Side-chain substitutions in a minibinder against a probable FK506-binding protein

The target was the probable FK506-binding protein of Corynebacterium glutamicum.

Target sequence: MEKPQIELPVGPAPEDLVISDIIVGEGAEARPGGEVEVHYVGVDFETGEEFDSSWDRGQTSQFPLNGLIAGWQEGIPGMKVGGRRQLTIPPEAAYGPEGSGHPLSGRTLVFIIDLISA

Starting minibinder: SDPNFEKEKKILLEEAKILYKLTKYYRKQGDFGRARYAKNEFFEVAAALVKLIEKNDPELSFIKAYRKAAKYMAEFIGLESEDEMYKFLLFQ

The predicted pose of the binder on its target:
């Protein structure tokens, strides 16, 4: 599979996490609190600018879900290996409201996540 | 041009390096409370660095300033790749 091109949703930023499957996988299922290997690209909802991508570095990333932002912890479980899922994550499920300390605080983020292993 | 930019950038980068290392140290020790505290301080230093970069180059978008900050920190700390810094910023 290749790096996705993200088409931003039209309209206002959502108030809640939005989960959209682009490709439904057929492999092992990611479980809550599990460890996952992914490719991902992260884009700022407002501007469409990419802030992070594992594809650009040519390597997958492996994470325990419990240490990631709430939008990933809630949005990745139920994915199956081989799947591609878009998460549109409001600040409350990302890095918090504006002024919360993280550089990306206050922003709505869009991730496209490919589940490589679970 | 801001003659203080490089000086202020270095101060923030040295703080980020200390906080990065403290976060890793406390996680290794199993002191997750102190690790979380150090990491929250790291995030505030990173946010300050983004603002400094924006001030020095007003033509940059916020996201470009964010990526420059990540690159500066990865290079200054001596990480093998920017991937480690992005994972550090992503992971709470």
């Amino acid at each position: 599979m290749e790096k996705p091109q993200i088409e931003l949703p039209v309209g206002p930023a959502p108030e809640d996490l939005v989960i959209s499957d682009i490709i439904v996988g057929e492999g092992a299922e990611a479980r809550p609190g599990g460890e996952v290997e992914v490719h991902y690209v992260g884009v700022d909802f407002e501007t469409g600018e990419e802030f992070d991508s594992s594809w650009d570095r040519g390597q997958t990333s492996q994470f325990p879900l419990n240490g990631l932002i709430a939008g990933w912890q809630e949005g990745i479980p139920g994915m199956k290996v081989g799947g591609r899922r878009q998460l549109t994550i409001p600040p409350e499920a990302a890095y918090g409201p504006e002024g919360s300390g993280h550089p990306l605080s206050g922003r709505t983020l869009v991730f496209i996540i490919d589940l490589i292993s679970a | 041009s801001d003659p203080n930019f490089e000086k202020e950038k270095k101060i923030l980068l040295e703080e980020a390096k200390i906080l990065y290392k403290l976060t890793k140290y406390y996680r290794k020790q199993g002191d997750f409370g102190r690790a979380r505290y150090a990491k929250n301080e790291f995030f505030e230093v990173a946010a300050a660095l983004v603002k400094l970069i924006e001030k020095n180059d007003p033509e940059l978008s916020f996201i470009k300033a964010y990526r420059k900050a990540a690159k500066y920190m990865a290079e200054f700390i001596g990480l093998e790749s920017e991937d480690e810094m992005y994972k550090f910023l992503l992971f709470q």

All structures and changes in binding described here were computed predictions, and none was confirmed by measurement.

The first mutant carried L90→W, in the binder's fourth helix. The leucine lay among target residues Y40, F63, L68, W72 and F111, with its backbone hydrogen-bonded to the target's Y95. The mutant was predicted to bind far less avidly than the starting design, which remained the incumbent. Tryptophan kept the same neighbours and the hydrogen bond, so the contacts alone did not explain the loss. Its double ring may have been too bulky for this largely aromatic pocket.

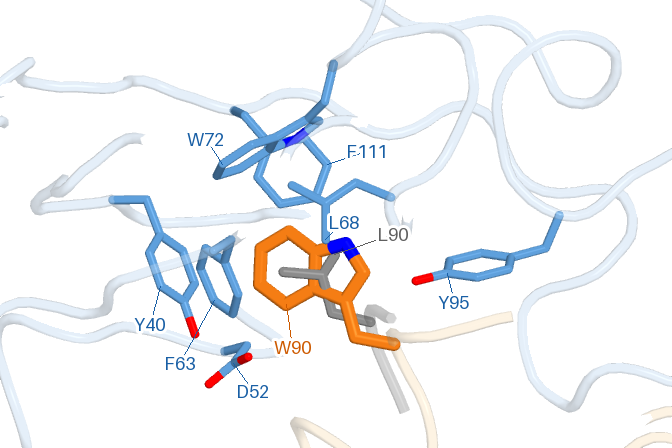
L90→W, with the old side chain in gray, the new one in orange, and target residues including Y40, F63, W72 and Y95 in blue. In every panel, a dashed line is a polar contact in that particular model; some don't hold up in repeat predictions, and the text doesn't count them.

R67→H, in the third helix, replaced an arginine that rested on the target's F51 and hydrogen-bonded to its backbone. For predicted binding the substitution was beneficial, and this mutant became the incumbent. Histidine stayed against F51 but bonded to the backbone of the target's E50. A shorter side chain perhaps fitted more easily beside this stretch of main chain.

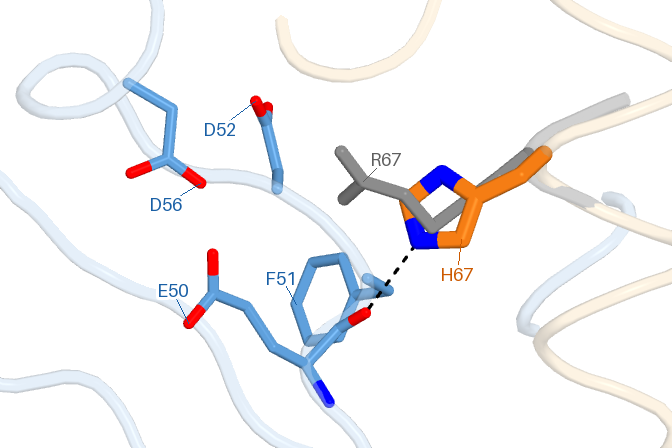
R67→H beside target residues E50, F51 and D52.

L90→V shortened the leucine, which in the incumbent touched the target's Y40, F63 and F111. Binding was expected to fall, and leucine was retained. Valine preserved the backbone bond to the target's Y95 but met its D52 in place of the aromatic rings. Nearby, binder D83 lost its salt bridge to target R57, and binder F91 shifted from target P64 and G67 to Y40. The short, β-branched side chain probably could not fill the pocket.

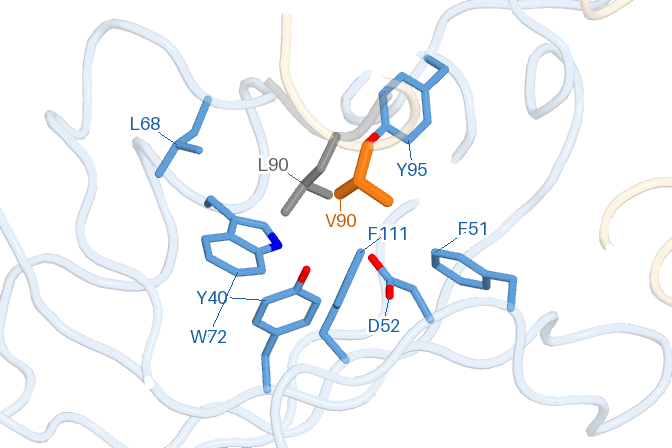
L90→V with target residues Y40, D52, Y95 and F111.

F43→V, in the second helix, removed a ring that lay against the target's H102. In the prediction, the mutant bound about as strongly as the incumbent, and it was not kept. Valine still reached H102. Binder E44 lost its backbone bond to target G101, while contacts appeared elsewhere, including a hydrogen bond from binder Q92 to the backbone of target L68. The ring seemed dispensable.

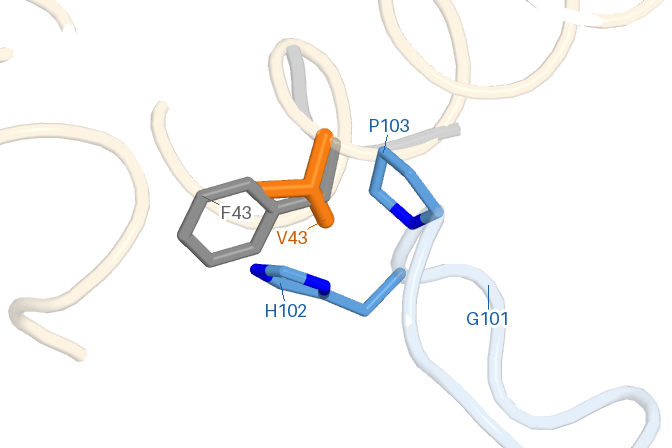
F43→V near target residues G101, H102 and P103.

F91→M altered the binder's C-terminal loop, where phenylalanine touched the target's P64, G67 and L68. This mutant was predicted to bind more avidly than the incumbent and took its place. Methionine kept P64 and G67 and exchanged L68 for the target's F63. A flexible, unbranched chain may have followed this surface better than a rigid ring.

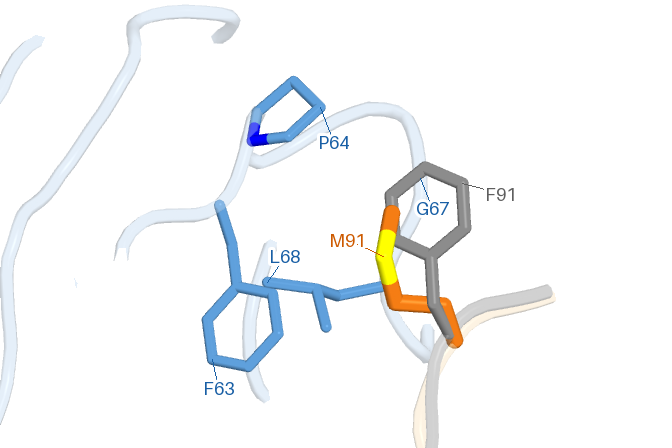
F91→M with target residues F63, P64, G67 and L68.

K64→H replaced a third-helix lysine that formed a salt bridge with the target's E49. The computed effect on binding was neutral, and lysine stayed. Histidine, shorter and mostly uncharged, only grazed E49. The bridge apparently contributed little, as is common for ion pairs that compete with water.

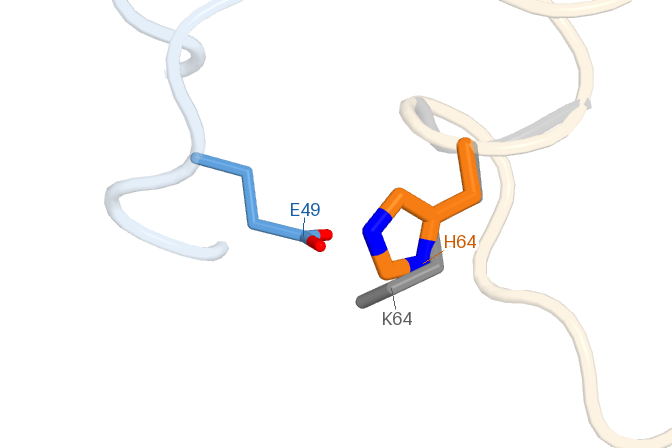
K64→H opposite target residue E49.

M91→Q put an amide in place of the methionine lying on the target's F63, P64 and G67. Binding was expected to hold, and the incumbent was unchanged. Glutamine touched only F63, and binder Q92 lost contact with target I69. That a polar chain of similar shape served about as well suggested that flexibility mattered more here than hydrophobicity.

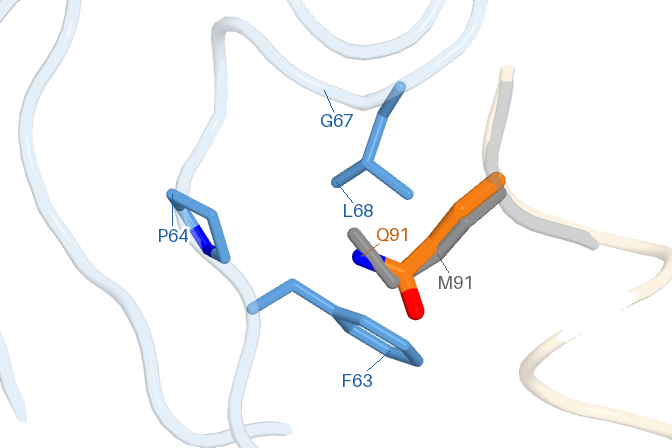
M91→Q with target residues F63, P64 and G67.

K64→R exchanged the lysine paired with the target's E49 for another cation. As modelled, the mutant bound about as strongly as the incumbent and was set aside. Despite its charge, arginine made only glancing contact with E49, while binder Y86 gained contact with target R57. Again the salt bridge appeared inessential.

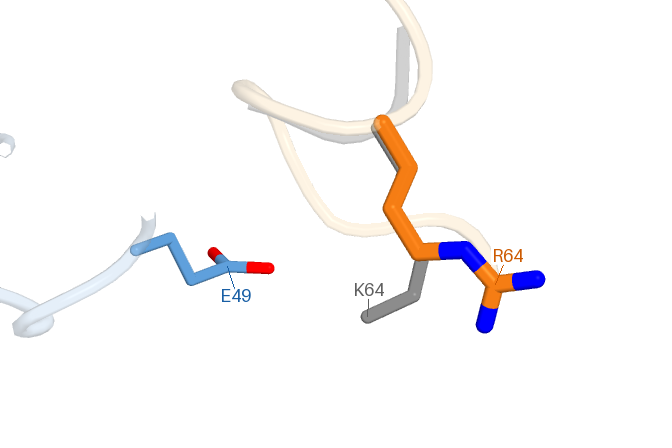
K64→R opposite target residue E49.

H67→K replaced the histidine that leaned on the target's F51 and bonded to the backbone of its E50. The mutant was predicted to bind about as well as the incumbent, so histidine remained. Lysine kept the F51 contact without the hydrogen bond, and small gains and losses occurred elsewhere. The earlier advantage over arginine therefore probably owed less to that bond, or to removing a charge, than to shedding the bulky guanidinium group.

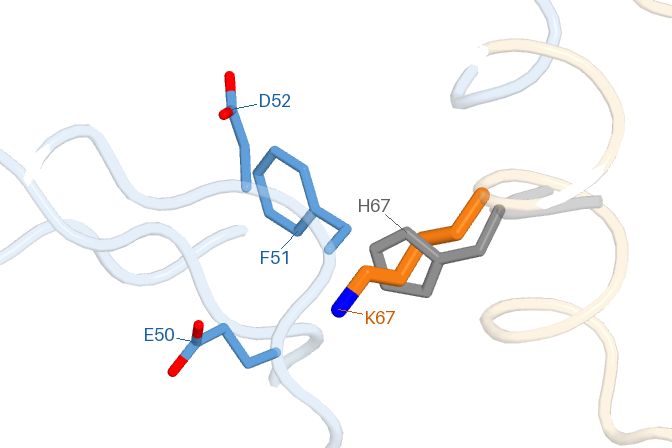
H67→K beside target residues E50, F51 and D52.

K64→L/Y66→W/Y86→H changed three binder residues together. K64 had paired with target E49, Y66 had nestled among target F51, P103 and L104, and Y86 had touched target D52. The combination was strongly detrimental to predicted binding and was discarded. Leucine made no lasting contact. Tryptophan kept the tyrosine's partners and added a hydrogen bond to the F51 backbone, while histidine bonded to D52 and touched target R57. Elsewhere, binder A46 and L90 parted from target P103 and L68, respectively. Since other replacements of K64 had been tolerated, suspicion fell on positions 66 and 86, but their effects could not be separated.

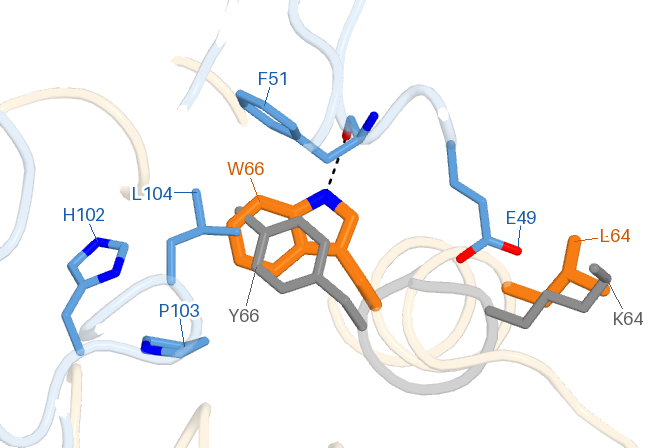
Y66→W and K64→L with target residues E49, F51, P103 and L104.

Y66→V, made alone, removed the ring that lay among the target's F51, P103 and L104. Binding was expected to fall steeply, and tyrosine was retained. Valine scarcely reached L104, and the disturbance spread: binder K64 lost its salt bridge, and binder L90 lost both its contact with target L68 and its backbone bond to target Y95. The tyrosine probably seated the binder by spanning the gap between F51 and the loop bearing P103.

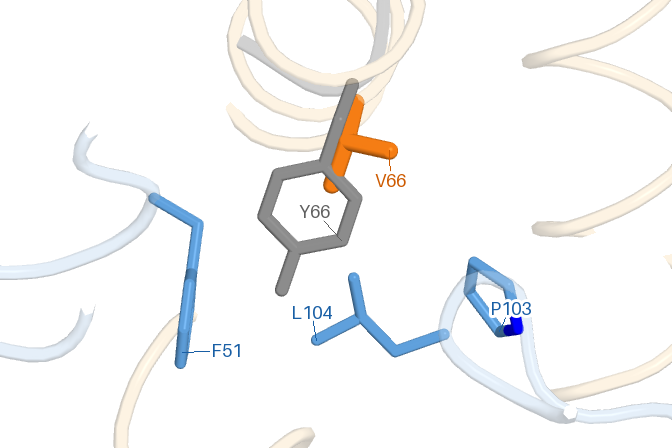
Y66→V among target residues F51, P103 and L104.

A47→S added a hydroxyl to a second-helix alanine that sat against the target's P103. Computed binding was about as strong as the incumbent's, and the substitution was not adopted. Serine kept that contact and hydrogen-bonded to the backbone of target G101. The new bond may only have repaid the cost of stripping water from the hydroxyl.

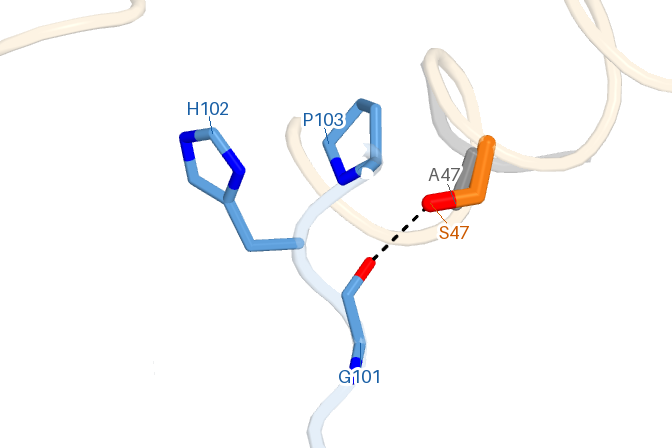
A47→S near target residues G101, H102 and P103.

H67→K/E82→V/D83→S replaced the histidine beside the target's E50 and F51, along with two acidic residues of the fourth helix. Binder E82 had merely brushed target R57, whereas D83 had formed a salt bridge with it and a hydrogen bond to target Q59. The mutant was predicted to bind about as avidly as the incumbent, which stood. Lysine this time reproduced the histidine's contacts, valine had no steady partner, and serine touched R57 without either polar bond. Those bonds seemed expendable, although compensation among the substitutions could not be excluded.

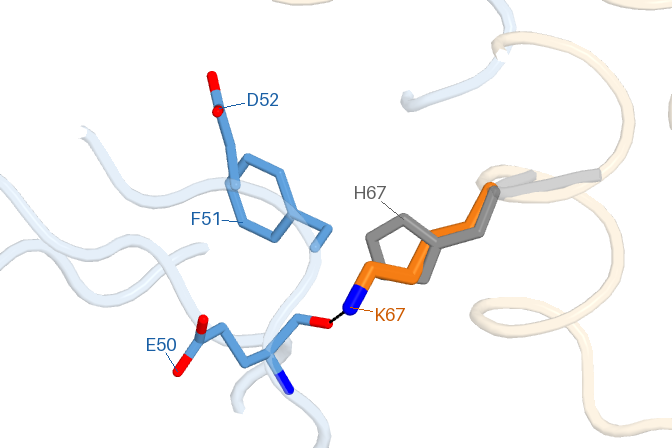
The H67→K substitution of this mutant, with target residues E50, F51 and D52.

F62→E introduced a charge in the third helix, where phenylalanine had rested on the target's L104 and R107. For modelled binding the substitution was neutral, and it was not carried forward. Glutamate gave up that packing for a salt bridge with R107, and binder I63 shifted from target D44 to R107. One kind of interaction apparently made up for the other.

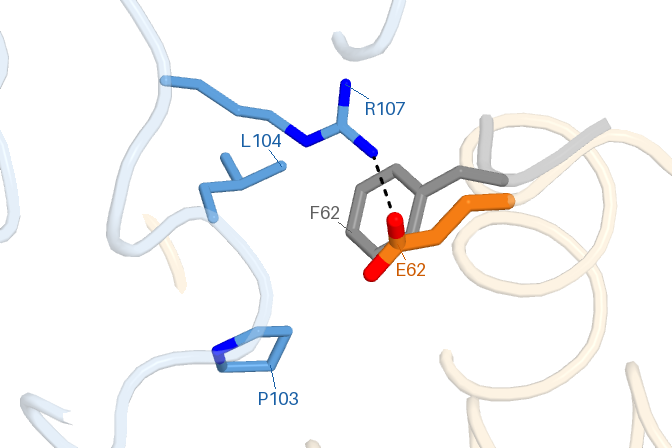
F62→E with target residues P103, L104 and R107.

F43→N/A46→I/F62→Q altered three residues facing one target loop. Binder F43 had touched that loop's H102, A46 its P103, and F62 its L104 and R107. Binding was expected to fall, and the incumbent was kept. Asparagine and isoleucine retained their predecessors' partners, and glutamine hydrogen-bonded to R107 and the P103 backbone. However, binder E44 lost both its packing and its backbone bond with target G101. Added bulk at position 46 or the loss of two rings may have unsettled the fit, but no single substitution could be blamed.

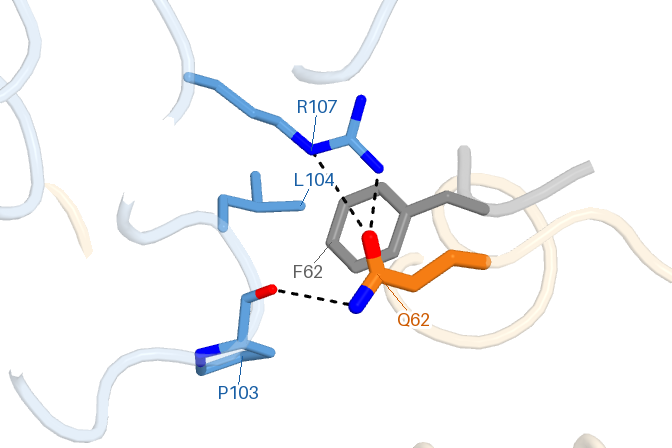
F62→Q with target residues P103, L104 and R107.

K21→F/D83→S/L90→F involved a first-helix lysine with no steady target contact, the aspartate bonded to target R57 and Q59, and the leucine among target Y40, F63, L68 and F111. In the computation, the mutant bound about as strongly as the incumbent and did not replace it. Binder F21 remained out of contact, and S83 simply rested against R57. F90 exchanged Y40 for target W72 and kept the backbone bond to target Y95. The pocket thus seemed able to accept a single ring, at least alongside these other substitutions.

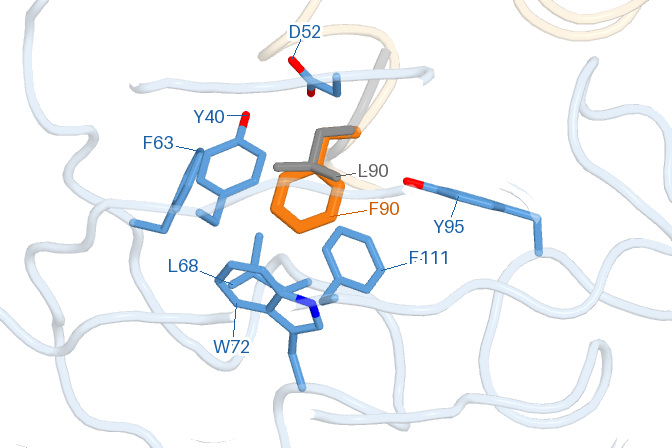
L90→F among target residues Y40, F63, L68, W72, Y95 and F111.

P3→E/I63→A/E80→D changed two binder residues without steady target contacts, P3 and E80, and trimmed an isoleucine that touched the target's D44, E49 and F51. The mutant was predicted to bind slightly more avidly and became the incumbent. Alanine kept E49 and F51, while E3 and D80 still had no regular partners. Binder F62 now reached target P103, and H67 added a bond to the F51 backbone, although L90 lost contact with target F63 and L68. The smaller residue may have let the third helix settle closer, but the modest gain belonged to the three substitutions jointly.

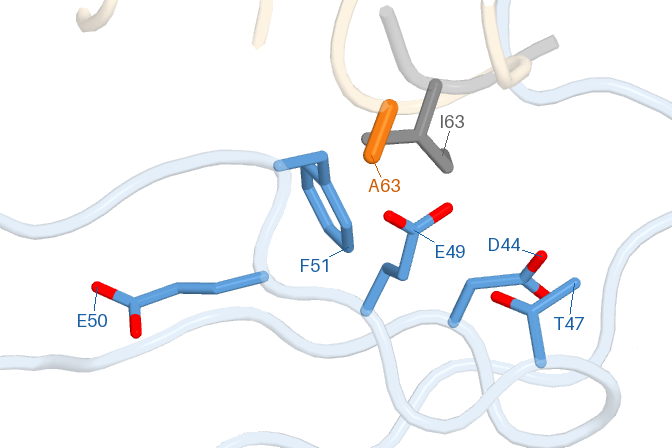
I63→A with target residues D44, E49 and F51.

This mutant was the best design overall. It carried P3→E/I63→A/R67→H/E80→D/F91→M relative to the starting design and was predicted to bind far better, with a confidently modelled interface.

Final sequence: SDENFEKEKKILLEEAKILYKLTKYYRKQGDFGRARYAKNEFFEVAAALVKLIEKNDPELSFAKAYHKAAKYMAEFIGLDSEDEMYKFLLMQ

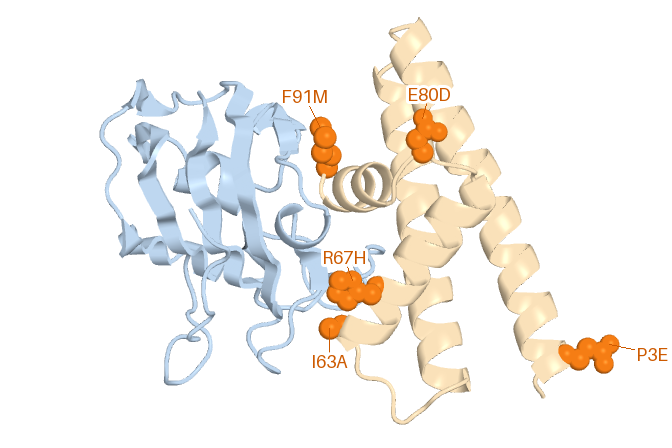
The final complex, with the target in pale blue, the binder in pale orange, and side chains that differ from the start as orange spheres.

Taken together, the predictions favored a binder anchored at positions 66 and 90. Position 66 was best served by tyrosine, spanning the target's F51, P103 and L104; valine was very costly, and tryptophan appeared only in a combination that fared much worse. Position 90 called for a medium-sized hydrophobic side chain in the target pocket lined by Y40 and F111, with its backbone bonded to Y95. Leucine suited it and phenylalanine was tolerated in combination, whereas valine and especially tryptophan were residues to avoid.

Around these anchors, the predictions favored histidine or lysine over arginine at binder position 67, and methionine or glutamine over phenylalanine at 91. Alanine sufficed at 63. Positions 43, 47, 62 and 64 each tolerated the single substitutions tried, though polar residues at 43 and 62 together with a larger one at 46 were disfavored. Gaining or losing a salt bridge or hydrogen bond was a poor guide to predicted binding, which appeared to depend more on the size and shape of the anchoring side chains.